Interviewer: The surface this binder covers combines a helical face, a strand and several loops of a ParB N-terminal domain-containing protein from Alphaproteobacteria. The target sequence is: MTAYEVTLIDVARLRPTEEVDAAHVETLAADIRCAAVLRQPVLIERRSLAILDGHHRYHAARRLGLARIAAIVIDYDDPRLSLSSWTGAPFTRGDVLAAAASGRLLAPKSTRHQLDPAPAPAPVALADLERPTSSP

The starting minibinder is: NDDEFIKEFAEILKEKGLDELAEELERIRKSKDKMESLIRFAYANGEELVKKLSNKDLYELYYYIEG

Modelled complex:
Amino acid sequence: MTAYEVTLIDVARLRPTEEVDAAHVETLAADIRCAAVLRQPVLIERRSLAILDGHHRYHAARRLGLARIAAIVIDYDDPRLSLSSWTGAPFTRGDVLAAAASGRLLAPKSTRHQLDPAPAPAPVALADLERPTSSP
Amino acid sequence: NDDEFIKEFAEILKEKGLDELAEELERIRKSKDKMESLIRFAYANGEELVKKLSNKDLYELYYYIEG
């Protein structure tokens, strides 16, 4: 099994699937600004561009005016990816994709998407995320 | 919940020999704004955590505070 591919993706293309806590986003954005770095990529479903993990990071990036964000883009049927629930509710992958498509978002911290093996940290300086890059 | 996550993560830090950081997490469990304190903790100690923790433990921490 190879390592996960991390890419920079336009924030505007991403589709949230869960609501967020606004105060949490504000705190996170402030600390990210002070550190001047994002340390972990968001997890994105390839076909839908649904956010599977990193909703607060996504909103923090938007609050900071970032154009791009570091992402792992993965097929939902990838065997390294599992879906469970923080709440015990029986979410399906279809529920997540429907939220992305409709904009009727799930409650914050509802779904739990895990990667096995866990990805390595992928720190990216905020300066590299403030403007578009040439096509790689 | 925040309290349970912080408790479990403090145990991981103890297992890694990071007792002072684990004690800081125990103090955060008593705070009024646990998530805010946890975010501040993760960012203030980011270099040491990246150096000492497995990818799994780092990913779980950042999943929790940034997911």

How do they meet?

Designer: The binder's third helix lies along the target helix bearing His24, Leu28 and Asp31. Its fourth runs from the target's Pro119 loop past Arg112 and Trp86, with the chain ending beside target His55, His56 and Arg57. All structures and binding effects here are model predictions, not experimental findings. Each mutant is compared with the parent sequence, meaning the best design so far.

Interviewer: What verdict would you give Glu36Gly for binding the target?

Designer: Neutral; predicted binding is flat. The binder's third-helix glutamate rests against target Thr27, which glycine only grazes. That contact seems to contribute little.

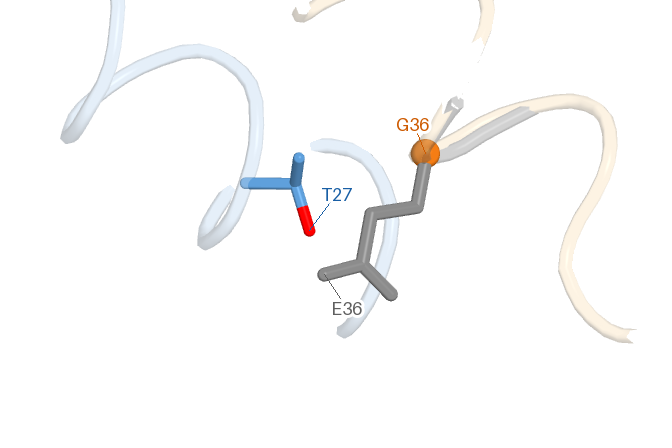
Glu36Gly beside target Thr27, with the old side chain gray, the new one orange and target residues blue. Here and below, any dashes link polar atoms that lie close in one sampled model; only those that persist from model to model count as bonds in the text.

Interviewer: How does Gly67Ser change affinity?

Designer: The prediction leaves it about unchanged. At the binder's tip, serine keeps glycine's backbone-to-backbone hydrogen bonds with target His55 and His56, though a further bond to His56 goes. A small side chain apparently fits without adding anything useful.

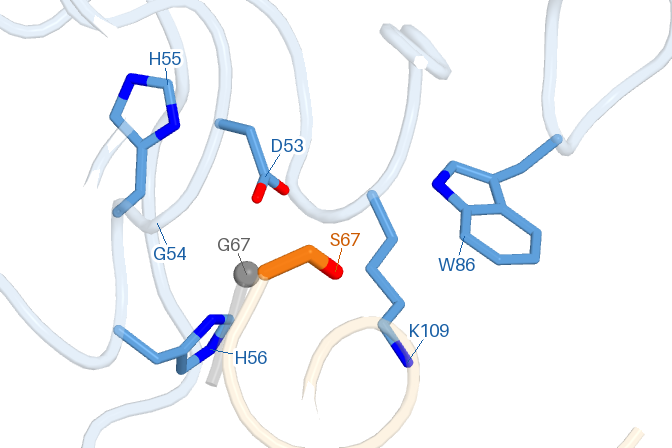
Gly67Ser with target Asp53, Gly54, His55 and His56.

Interviewer: How should the Glu66His mutant rank against the parent sequence?

Designer: Below it in predicted binding. The glutamate ending the binder's fourth helix forms a salt bridge with target Arg57 and backbone hydrogen bonds with His56 and Arg57. Histidine still touches target Leu28 and Arg57 but loses those polar links, suggesting that filling the space is not enough.

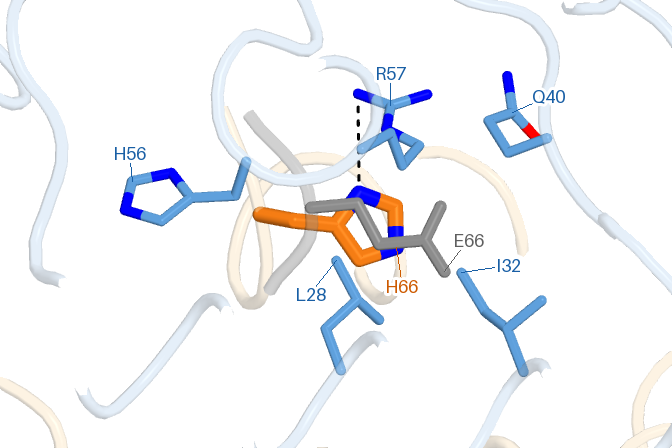
Glu66His with target Leu28, His56 and Arg57.

Interviewer: Your verdict on Ile39Val?

Designer: Unfavourable; computed binding goes down. In the binder's third helix, both side chains meet target Thr27, Leu28 and Asp31, so the local contacts don't explain it. Valine is a carbon smaller and may fit less snugly. Farther off, binder residues 66 and 67 lose backbone pairing with target His56.

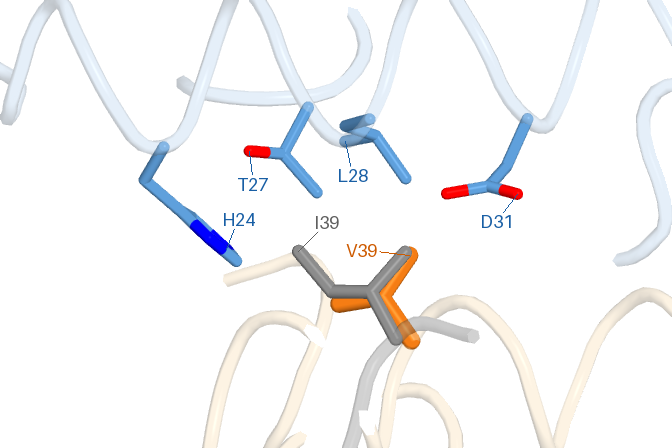
Ile39Val with target His24, Thr27, Leu28 and Asp31.

Interviewer: What do Arg40Tyr and Glu66Val together do to affinity?

Designer: They are predicted to lower it sharply, and the mutant has no reliable placement on the target. In the parent sequence, binder Arg40 pairs with target Asp31, and binder Glu66 with target Arg57. Uncharged replacements cannot form those salt bridges, a plausible cause, though I can't divide the blame.

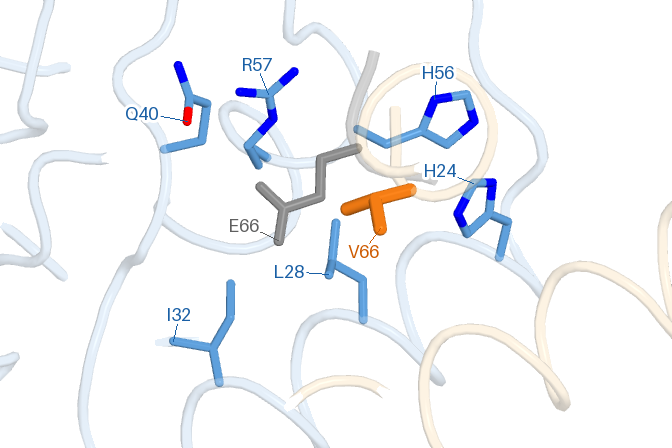
Glu66Val with target Leu28, His56 and Arg57.

Interviewer: Where does Asn55Tyr rank?

Designer: Far below the parent sequence in modelled binding. The asparagine in the binder's fourth helix nestles against target Pro119 and Ala120. With tyrosine, the arrangement of the complex is uncertain. The ring might crowd that loop, but there are no trustworthy new contacts to check.

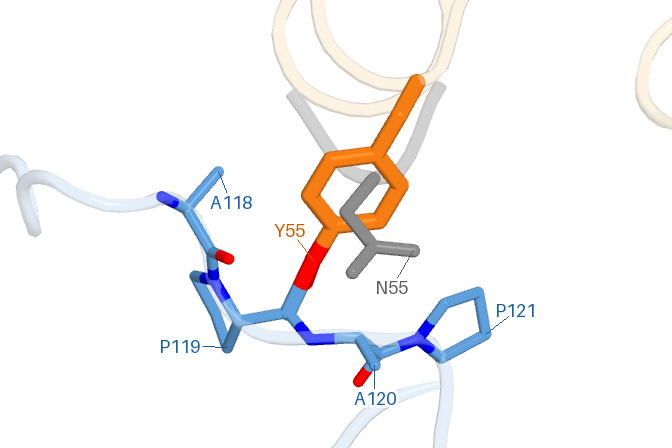
Asn55Tyr with target Ala118, Pro119, Ala120 and Pro121.

Interviewer: How do you judge Glu36Ile with Asn55Asp?

Designer: Very unfavourable; expected binding falls steeply. The original residues touch target Thr27 and the Pro119 loop respectively, while this mutant finds no convincing fit. Aspartate is about asparagine's size, so bulk cannot be a general explanation at binder position 55. Its charge might matter, but so might the accompanying isoleucine.

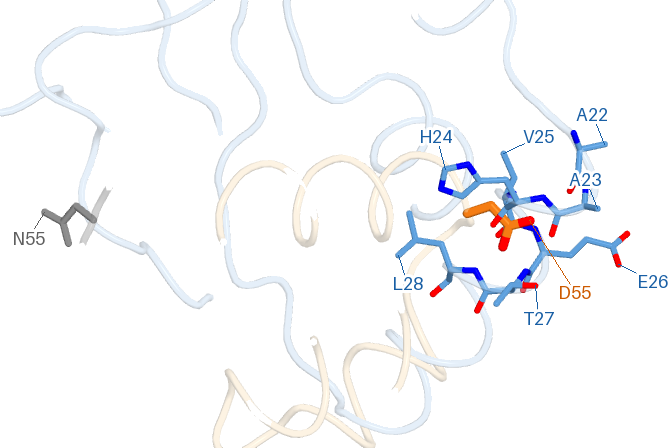
Asn55Asp, with the mutant laid onto the earlier design's pose and target residues Ala22 through Leu28 drawn.

Interviewer: How do Leu58Ala and Ile65Val change affinity?

Designer: They probably lower it, going by the model. Both trim the binder's fourth helix. Leu58 brushes target Gln40 and Pro121, whereas alanine makes no lasting contact. Valine keeps Ile65's backbone hydrogen bond to target His24, but the binder's tip loses backbone pairing with target His56. Less hydrophobic bulk may loosen the helix's seating; neither swap is isolated.

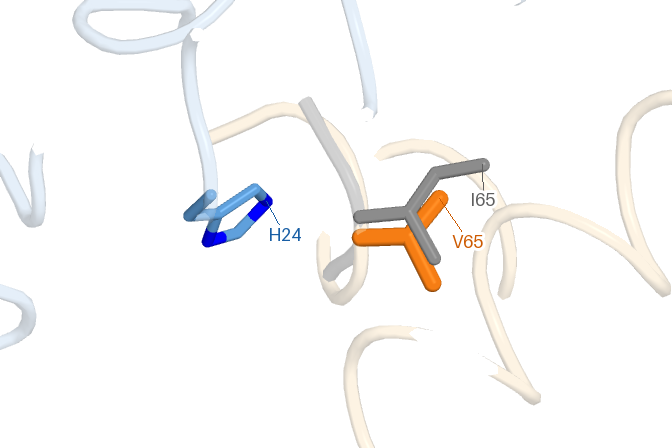
Ile65Val beside target His24.

Interviewer: How does the mutant with Ile39Asn and Tyr63Arg compare?

Designer: Its predicted binding ranks below the parent sequence. Polar asparagine only skims the target helix that isoleucine lies firmly against. In the binder's fourth helix, Tyr63 sits among target Asp53, Trp86, Arg112 and His113. Arginine keeps the hydrogen bond to the His113 backbone but brings positive charge near target Arg112. Looser packing, repulsion or both could be responsible.

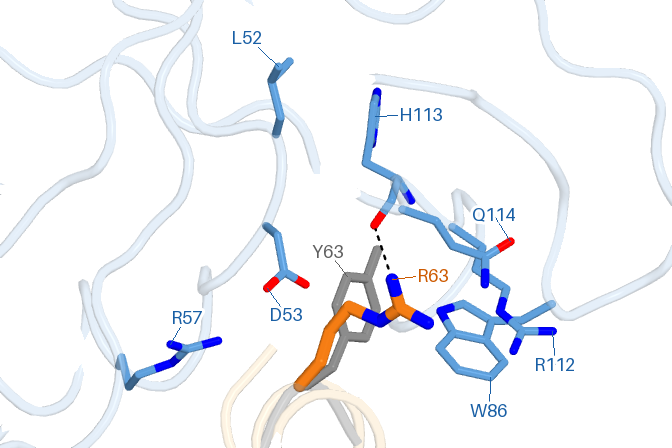
Tyr63Arg with target Asp53, Trp86, Arg112, His113 and Gln114.

Interviewer: What is the verdict on Tyr59Ile?

Designer: Strongly unfavourable; computed binding drops a long way. This fourth-helix tyrosine lies against target Ala118 and Pro119, and the isoleucine mutant cannot be positioned with confidence. Aromatic rings often sit well on proline, so tyrosine's particular shape may matter here.

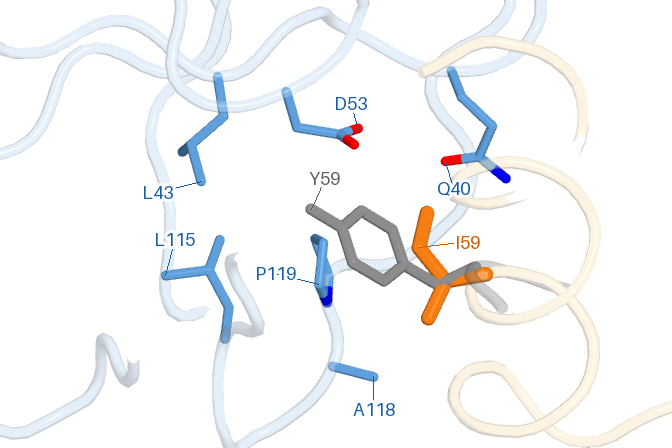
Tyr59Ile with target Asp53, Ala118 and Pro119.

Interviewer: And the effect of Tyr59Trp plus Glu66Asn on affinity?

Designer: A large predicted decrease, with no dependable structure for the complex. Tryptophan puts a larger ring where tyrosine meets target Pro119, while asparagine removes the charge that pairs with target Arg57. Since changing binder Glu66 alone has already proved costly in the model, this doesn't tell us whether tryptophan is tolerated.

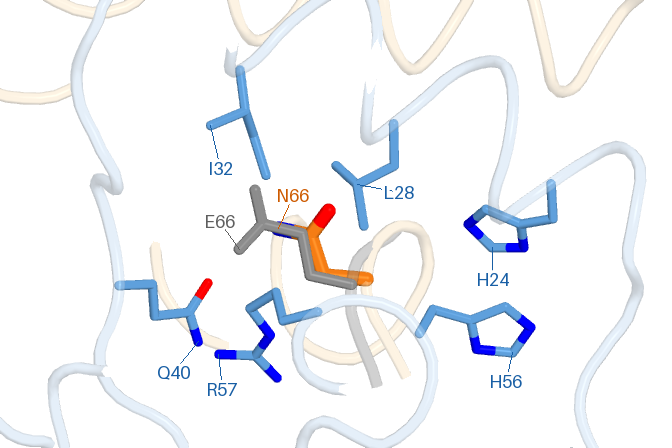
Glu66Asn with target Leu28, His56 and Arg57.

Interviewer: Where would you place Gly67Asn?

Designer: Above the parent sequence in predicted binding, so it becomes the new parent. Glycine offers only backbone bonds to target His55 and His56. Asparagine keeps a hydrogen bond to His56, settles against target Asp53, and hydrogen-bonds to His55 and to the backbones of target Gly54 and His55. Its amide can both donate and accept, and reaches farther than serine's hydroxyl, which may explain their different outcomes.

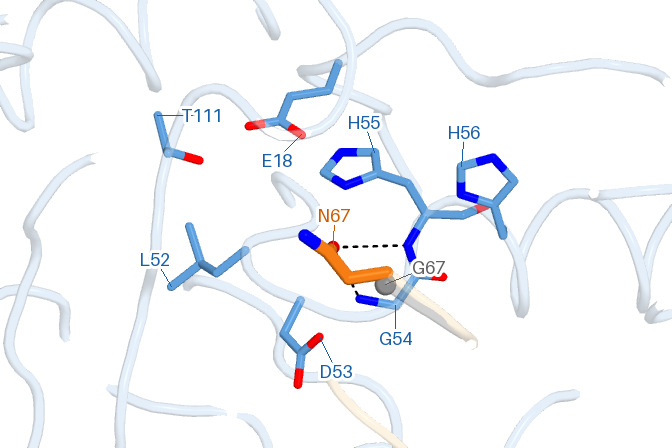
Gly67Asn with target Asp53, Gly54, His55 and His56.

Interviewer: How do you rate Tyr64Ala on that new parent sequence?

Designer: Very unfavourable; modelled binding goes down sharply. The fourth-helix tyrosine's backbone hydrogen-bonds to target Lys109, while alanine holds no stable contact. Binder Glu66 also loses its backbone pairing with target His56 and Arg57. Alanine has the same backbone, so I infer that the ring helps hold this end of the helix in position.

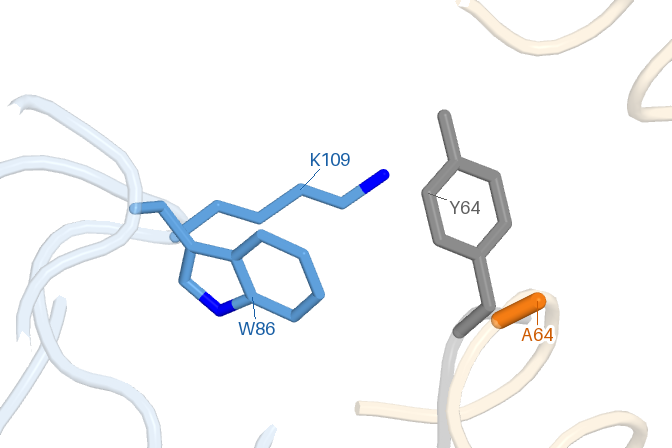
Tyr64Ala with target Trp86 and Lys109.

Interviewer: What happens to affinity with Gly46Ser and Tyr62Phe?

Designer: The prediction is that it rises, and both swaps join Asn67 in the parent sequence. In the binder's third helix, Gly46 hardly reaches target Arg39, whereas serine sits against it and forms a hydrogen bond. In the fourth, Tyr62 contacts target Gln40, and phenylalanine contacts both Gln40 and Arg39. A hydroxyl suits arginine's polar groups and a ring suits its long flank, but neither swap can take the credit alone.

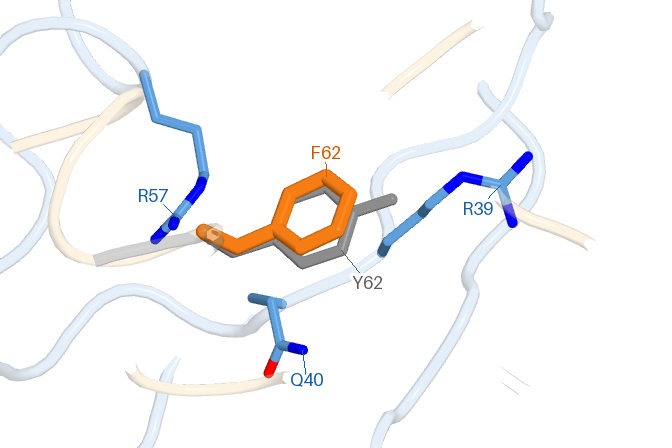
Tyr62Phe with target Arg39, Gln40 and Arg57.

Interviewer: How should Asp33Gly with Ile39Tyr rank against this parent sequence?

Designer: Below it, as computed. Binder position 33 is in a loop, with no persistent target contact either way. Ile39 meets target His24, Thr27, Leu28 and Asp31, but tyrosine merely brushes the first two, and binder Arg40 loses its salt bridge to target Asp31. The ring may fit poorly between the helices, though glycine's flexibility could contribute.

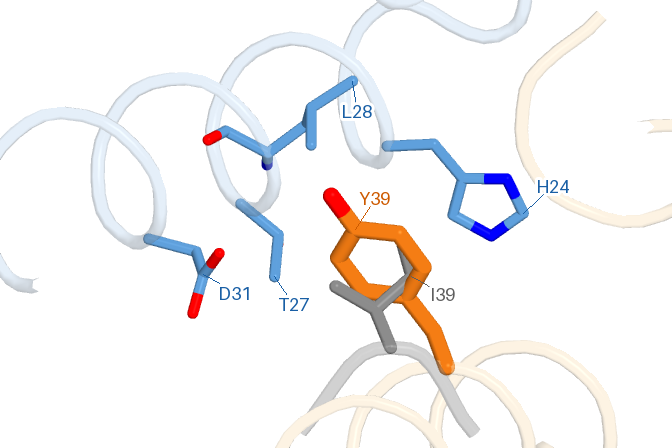
Ile39Tyr with target His24, Thr27, Leu28 and Asp31.

Interviewer: Your verdict on Ile65Lys?

Designer: Strongly unfavourable; expected binding falls a great deal. Isoleucine's backbone hydrogen bond to target His24 disappears, and lysine only grazes target Leu28. Third-helix contacts shift too, with binder Ile39 leaving target Asp31. A flexible, charged side chain may be a poor substitute for isoleucine's hydrophobic support.

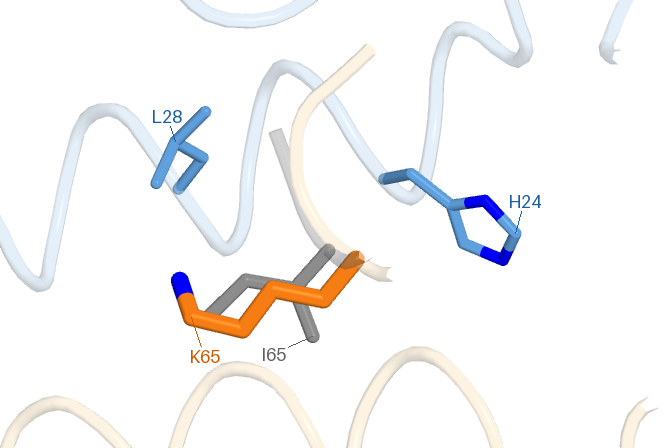
Ile65Lys with target His24 and Leu28.

Interviewer: Which design comes out best overall?

Designer: The one carrying Gly46Ser, Tyr62Phe and Gly67Asn. Its predicted binding is far better than the start's, and its interface is modelled with confidence. Its sequence is: NDDEFIKEFAEILKEKGLDELAEELERIRKSKDKMESLIRFAYANSEELVKKLSNKDLYELFYYIEN

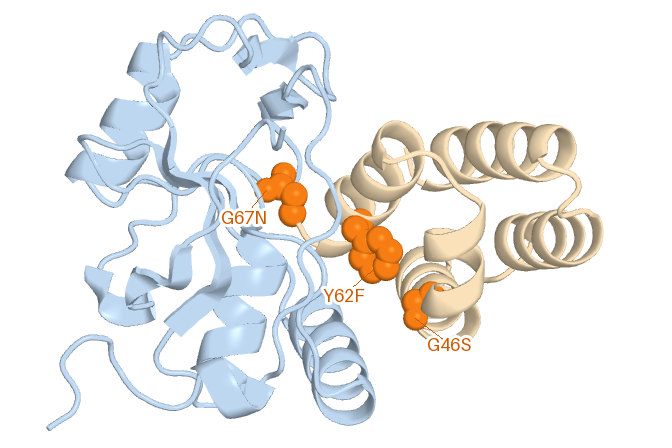
The final complex, with the target pale blue, the binder pale orange and side chains that differ from the start as orange spheres.

Interviewer: So what does this target want from a binder?

Designer: Along the target helix, the predictions favour isoleucine at binder position 39, with Arg40 opposite target Asp31. Binder Tyr43 also covers that helix, though it is untested, while position 36 tolerates losing its side chain. Around target Arg39, they favour the combination of binder Ser46 and Phe62.

In the binder's fourth helix, they favour keeping Asn55 and Tyr59 against the target's Pro119 loop, Tyr63 and Tyr64 against target Trp86, and hydrophobic Ile65. Binder Glu60, also untested, pairs with target Arg112. At the tip, they favour binder Glu66 for target Arg57, followed by an asparagine that hydrogen-bonds with target Gly54 and His55.

They argue against shrinking binder Ile39, removing the rings at binder positions 59 and 64, putting tyrosine at 55 or lysine at 65, and giving up Glu66's negative charge. More tentatively, since the evidence comes from paired swaps, avoid polar or bulky residues at binder position 39 and positive charge beside target Arg112.